Scientist: The target is the ParE toxin of the Nitrosospira parDE type II toxin-antitoxin system: MEGRAASACALIVTLQAFNDVAQARDWYEKQRPGLGNDFISKVEEALEMIESNPLLYPALVKDARRANMKRFPYGIWFKVEEVPVVIACLHHRRNPTVIKGRTP

The starting design is a 68-residue minibinder: MDDFFNSLSPKAQEKLKELLKAMVEALEEAARNGGSSRERRELFRKLMDERAAAYREIKEDEEEEKRQ

Predicted complex (target, then binder):
């Protein structure tokens, strides 16, 4: 009997979340050349972790869950539908009520 | 950050919005078609780079138009 299928759950990124990441990347790149790419690398790491273990993250605002990024004060917000759906990438100082207006 | 998008002309905002929508649709299609995790992350990175380049071009075009 073969082992369990390796299932990396494919995740989806909404337009608003994509734009959140892009804006943060642009801001960091203005601070120092290369810092925006460092930011993207940490986003990619967080996306892989969410994809692998989405239910590891507790729901914090209604059904929205957050994965904290390493090294940067941002959280990747997502909801679990049939697959994880990333709905925001927000600086920790932002009021999380913004999440309530974000839908998959 | 939102200030940069909101500072663009309505025409430039629409152009960028359409581009971003197409990029997100490409990511969704890749997820639906079951590409490897690596391939999806490479596409994500590529689209971030393309968005940054397009954003710079749109801003430069608008600033040149203001000087004319």
């Amino acid at each position: 009997m073969e082992g369990r299928a390796a299932s990396a759950c494919a995740l989806i990124v909404t337009l608003q979340a994509f734009n959140d990441v892009a804006q943060a990347r642009d801001w960091y790149e203005k601070q120092r050349p290369g810092l925006g790419n460092d930011f993207i690398s940490k986003v990619e790491e967080a996306l892989e972790m969410i994809e692998s273990n989405p239910l590891l993250y507790p729901a914090l605002v209604k059904d929205a869950r957050r994965a904290n990024m390493k090294r940067f004060p941002y959280g990747i917000w997502f909801k679990v539908e049939e697959v994880p759906v990333v709905i925001a990438c927000l600086h920790h100082r932002r009021n999380p009520t913004v999440i309530k207006g974000r839908t998959p | 950050m939102d200030d940069f998008f909101n500072s663009l002309s309505p025409k430039a905002q629409e152009k960028l919005k359409e581009l971003l929508k197409a990029m997100v649709e490409a990511l969704e299609e890749a997820a639906r078609n079951g590409g490897s995790s690596r391939e999806r992350r490479e596409l994500f990175r590529k689209l971030m780079d393309e968005r940054a380049a397009a954003y710079r071009e749109i801003k430069e075009d608008e600033e040149e138009e203001k000087r004319q």

Where do they meet?

Colleague: The binder's two helices gather around target Phe18. The second also covers target Val21, Ile40, Val43 and Leu47, while its arginines pair with target Asp26, Glu44 and Glu51. All structures and outcomes here are computed, not measured.

Scientist: Can L20Q be regarded as beneficial for engaging the target?

Colleague: Yes, it is predicted to be beneficial, and becomes the baseline, the best design so far. Leucine and glutamine both rest against target Phe18 from the first helix. An amide may suit the edge of this hydrophobic patch, though the contacts don't explain the gain.

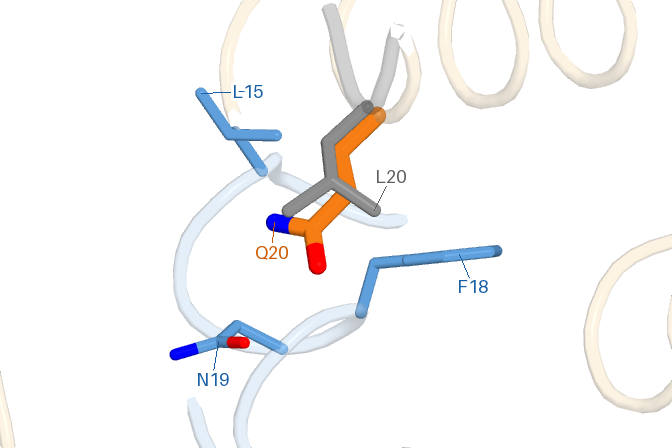
L20Q, old side chain gray and new orange, with target Leu15, Phe18 and Asn19 in blue. These views use one predicted model apiece and draw its polar contacts as dashes; the description keeps to bonds found in a majority of the models.

Scientist: Would adding F5Y and A52H make binding weaker or stronger?

Colleague: Stronger, by prediction, and both join the baseline. In the binder's opening loop, Phe5 only grazes target Gln23, whereas Tyr5 lies against target Gln23, Ala24 and Trp27 and hydrogen-bonds to Tyr74. On the second helix, His52 reaches further than alanine, meeting target Arg25 and Glu29 and hydrogen-bonding to Asp26. Either edit could be responsible.

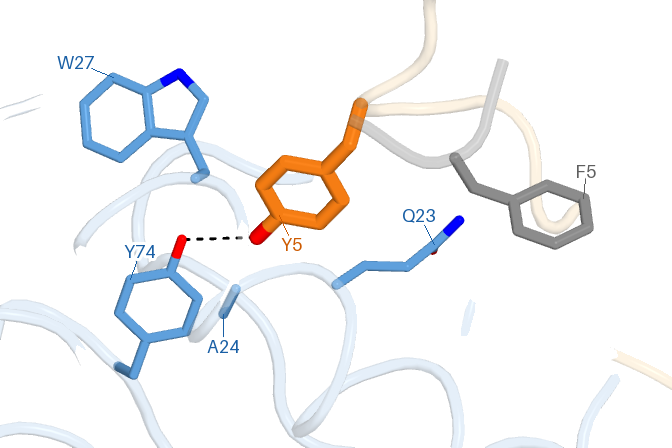
F5Y with target Gln23, Trp27 and Tyr74, the old binder overlaid on the new pose.

Scientist: Do F4E, L27Y and F44L leave the target bound more firmly?

Colleague: No, less firmly in the prediction, so the baseline stands. Binder position 4 trades target Arg94 for a salt bridge with Lys30, but nears the like-charged Asp26. Position 27 leaves target Phe18 for Val13, Glu44 and Leu47, and position 44 leaves target Val43 and Leu47 for Ile40. The pose shifts, perhaps because the hydrophobic core of the interface is reshaped.

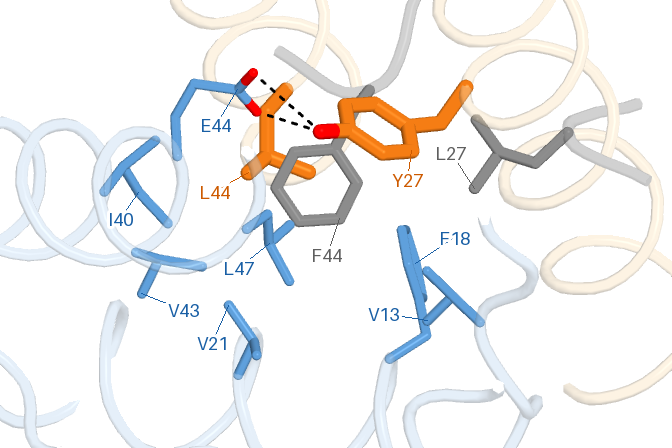
F44L and L27Y with target Phe18, Ile40, Val43, Glu44 and Leu47.

Scientist: Do D2Q, R40M and L47Y make the binder stick better?

Colleague: No, predicted binding stays roughly where it is, and none is kept. Gln2 loses a faint touch on target Gln23, and Tyr47 meets target Phe18 as leucine does. Met40 gives up arginine's salt bridge to target Glu51 and hydrogen bond to the Cys9 backbone, suggesting these are dispensable or compensated.

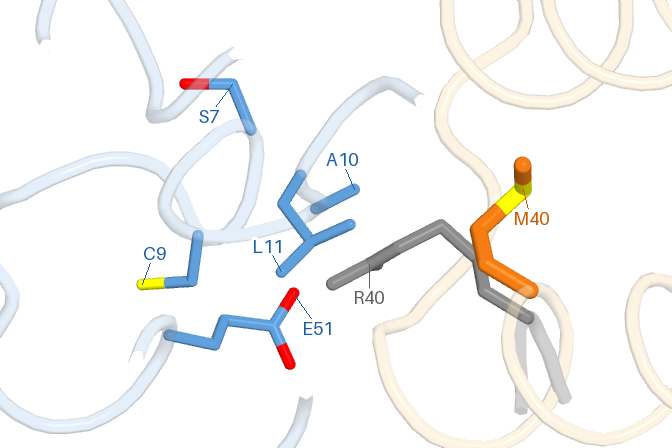
R40M with target Cys9, Ala10 and Glu51.

Scientist: In which direction do Y5F and K21Y push binding?

Colleague: Downward, as modelled, so both are dropped. Binder position 21 touches target Leu15 either way. Without its hydroxyl, position 5 loses the bond to target Tyr74 and most of its packing. That is a plausible cause, but this round doesn't separate the edits.

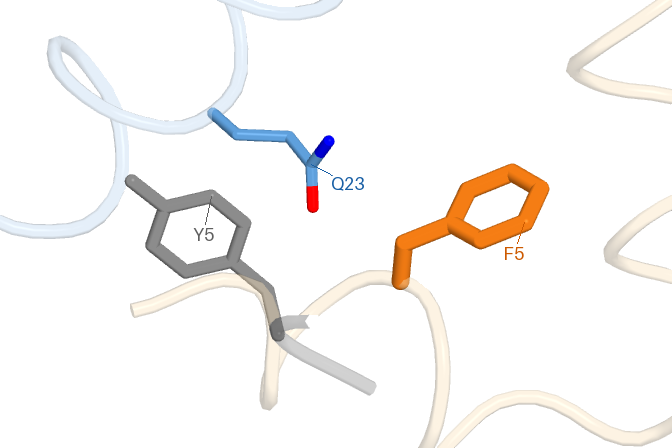
Y5F with target Gln23, the old binder overlaid on the new pose.

Scientist: Is E28Q deleterious to binding?

Colleague: No, it is predicted to be neutral, and isn't kept. Binder Glu28, on the first helix, skims target Ile12 and Val13. Glutamine's amide adds a hydrogen bond to the Val13 backbone, which may merely replace one with water.

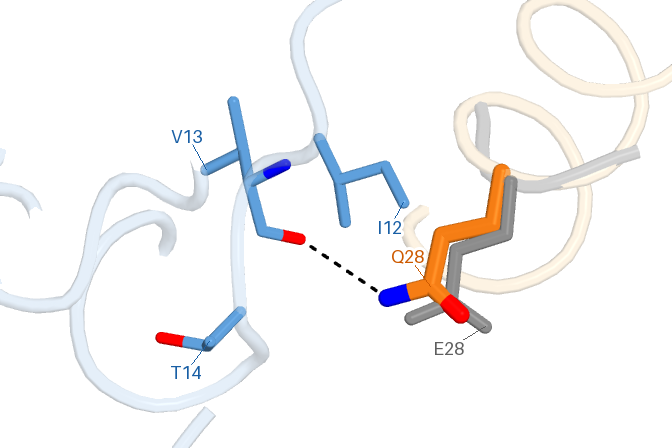
E28Q with target Ile12, Val13 and Thr14.

Scientist: Can K17L, R41L and R51H be regarded as beneficial?

Colleague: Yes, together they benefit computed binding, and all enter the baseline. Leu17 reaches target Leu15, where lysine has no lasting contact. Leu41 exchanges a salt bridge with target Glu48 for packing against Leu47 and Glu48. His51 keeps target Ala22, gives up Phe18 and the Asp26 salt bridge, and hydrogen-bonds to Arg25.

The loop rearranges too: binder Phe4 gains target Gln23, Asp26 and Lys30, while binder Tyr5 leaves target Ala24, Trp27 and Tyr74. Added nonpolar contact may help, but no edit earns the credit alone.

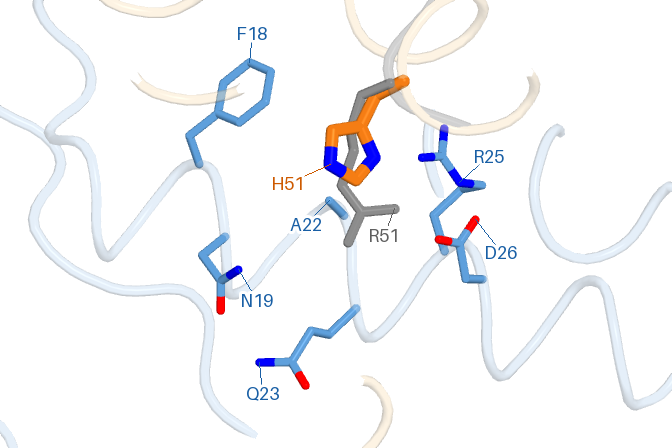
R51H with target Phe18, Ala22, Arg25 and Asp26.

Scientist: Would the variant with L19T and E62D bind weaker or stronger?

Colleague: Probably neither; the predictions are roughly equal, and the baseline stays. These positions, one on each binder helix, make no lasting target contact before or after.

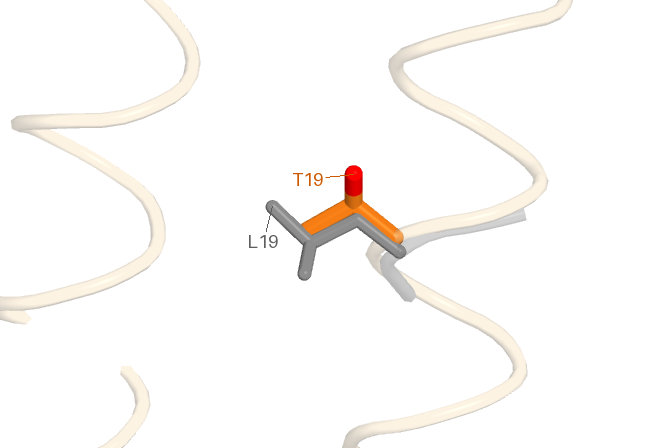
L19T, with no target residue near enough to draw.

Scientist: I'm curious whether M1G, D3G and F4I leave the target held more firmly.

Colleague: No, just as firmly by prediction, so they are set aside. Gly1 loses methionine's contact with target Trp27, and position 3 still brushes target Gln23. Ile4 loses target Lys30 but preserves phenylalanine's other contacts, so a ring seems unnecessary there.

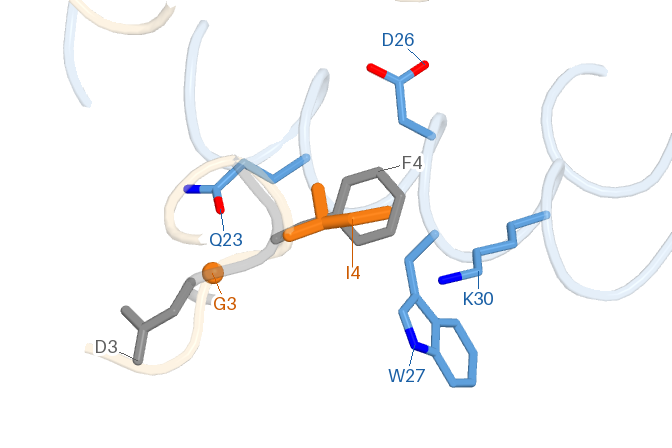
F4I and D3G with target Gln23, Asp26, Trp27 and Lys30.

Scientist: Do E28Q and D61E make the binder stick better?

Colleague: No, expected binding hardly moves, and neither is kept. This time Gln28 only skims target Val13, much like glutamate, and binder position 61 stays off the interface.

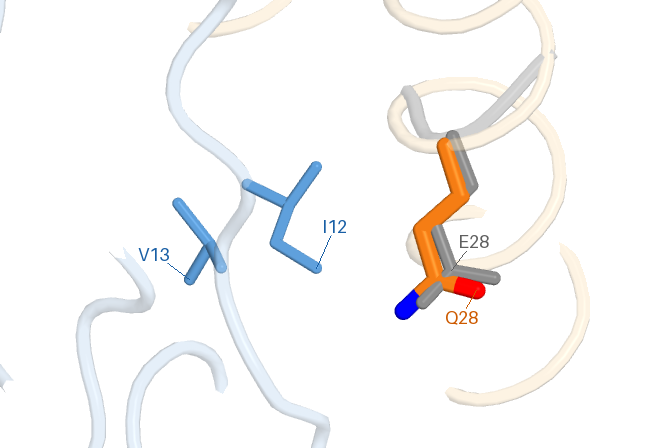
E28Q with target Ile12 and Val13.

Scientist: Which way do D3V, F4L and M23Q push binding?

Colleague: Nowhere; the prediction stays put, as does the baseline. Val3 remains marginal. Leu4 packs less widely than phenylalanine but retains target Asp26 and Trp27, plus its backbone hydrogen bond to target Gln23. Binder Gln23 leans on target Phe18 just as methionine does.

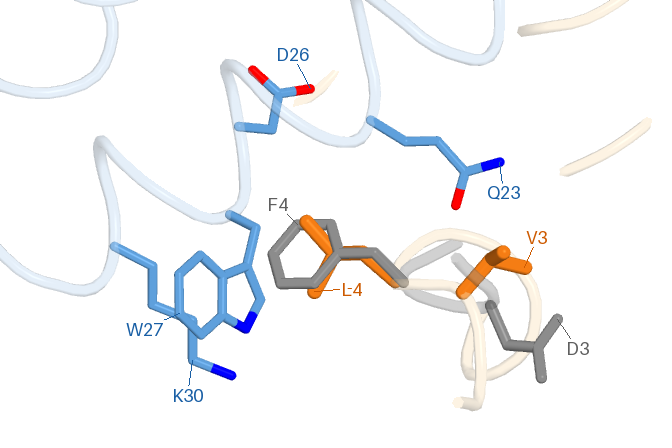
F4L and D3V with target Gln23, Asp26 and Trp27.

Scientist: Is F4I with E28Q deleterious?

Colleague: No, the pair is computed to be neutral, and isn't carried forward. Ile4 again keeps most of phenylalanine's contacts. Gln28 engages target Ile12 and the Val13 backbone more closely than glutamate, with no evident benefit.

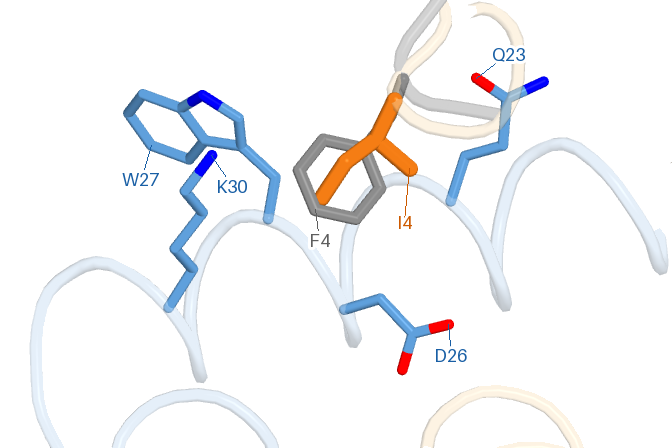
F4I with target Gln23, Asp26, Trp27 and Lys30.

Scientist: Can D3F, K21E and L47H be considered beneficial?

Colleague: No, they are predicted to be highly detrimental, and are discarded. Phe3 sits more closely on target Gln23 than aspartate, Glu21 still meets target Leu15, and His47, like leucine, only grazes target Phe18. The contacts don't explain so large a loss. Charge reversal at 21 or added polarity at 47 might contribute.

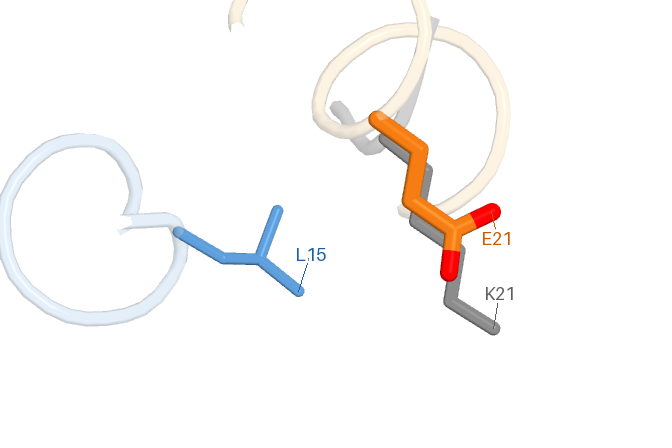
K21E with target Leu15.

Scientist: Would A31V bind weaker than the baseline, or stronger?

Colleague: Roughly equally, as modelled, so alanine stays. It skims target Ala10 and Leu11 from the first helix. Valine settles against Ala10, but that small loop contact apparently adds little.

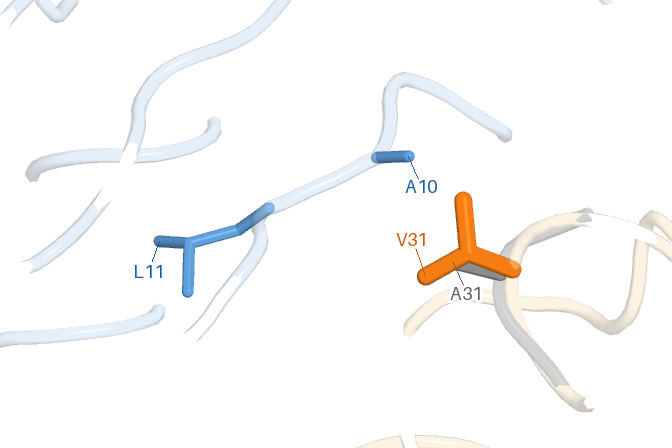
A31V with target Ala10 and Leu11.

Scientist: Do R45Q and M48F leave the target bound more firmly?

Colleague: No, far less firmly in the prediction, and both are rejected. In the baseline, binder Arg45 forms a salt bridge with target Glu44, and binder Met48 nestles among target Phe18, Val21, Ala22 and Ile40. The variant cannot be placed reliably, so its contacts are unknown. A rigid ring may not fit where flexible methionine does, the lost charge may matter, or both.

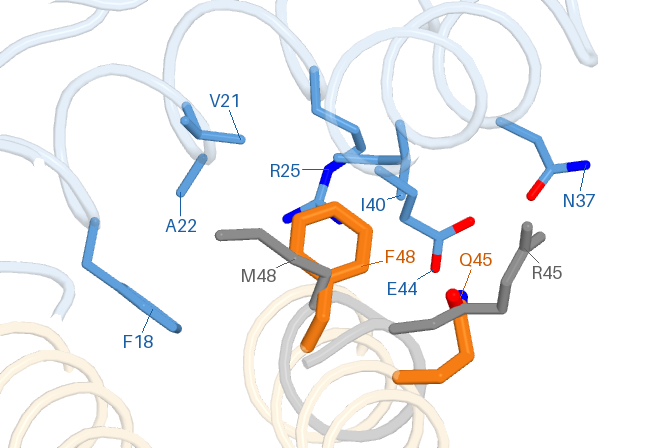
M48F and R45Q overlaid on the earlier pose, with target Phe18, Val21, Ala22, Ile40 and Glu44.

Scientist: Does M23F make the binder stick better?

Colleague: No, predicted binding is about the same, and the edit isn't kept. Methionine, glutamine and phenylalanine all meet target Phe18 from here, suggesting a tolerant position.

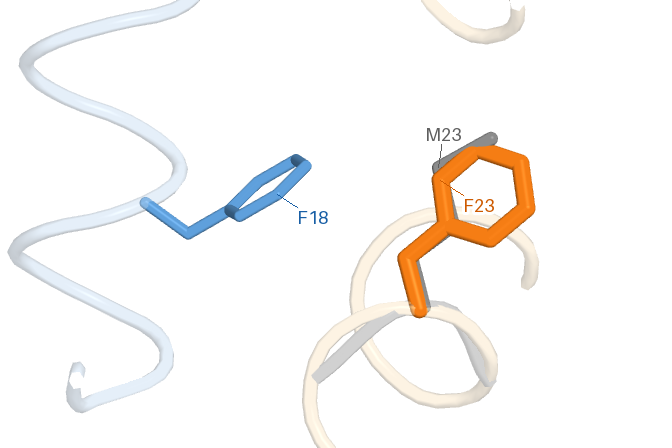
M23F with target Phe18.

Scientist: Which design is best overall?

Colleague: The baseline carrying F5Y, K17L, L20Q, R41L, R51H and A52H. Its interface is confidently modelled, and it is predicted to bind far better than the start: MDDFYNSLSPKAQEKLLELQKAMVEALEEAARNGGSSRERLELFRKLMDEHHAAYREIKEDEEEEKRQ

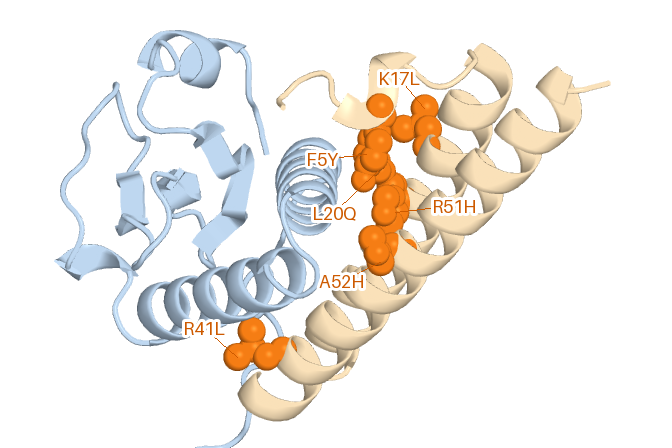
The final complex, target pale blue and binder pale orange, with side chains changed from the start as orange spheres.

Scientist: What does this target want from a binder?

Colleague: The predictions favor a hydrophobic center: binder Leu17, Val24 and Leu27 over target Leu15 and Phe18, binder Leu41 and Phe44 against target Leu47, and binder Met48 between target Phe18 and Ile40.

Around it they favor polar side chains that also pack. In the final model, binder Gln20 hydrogen-bonds to target Asn19, Tyr5 and His52 to target Asp26, and His51 to target Arg25, while Arg45 pairs with target Glu44. Only L20Q is shown to help on its own. Binder position 4 accepts several hydrophobic residues, and 23 and 28 tolerate the replacements tried.

The combinations to avoid are those predicted to weaken binding: above all R45Q with M48F, and D3F with K21E and L47H, but also reshaping binder positions 27 and 44 while making 4 acidic, or replacing Tyr5 and Lys21 together.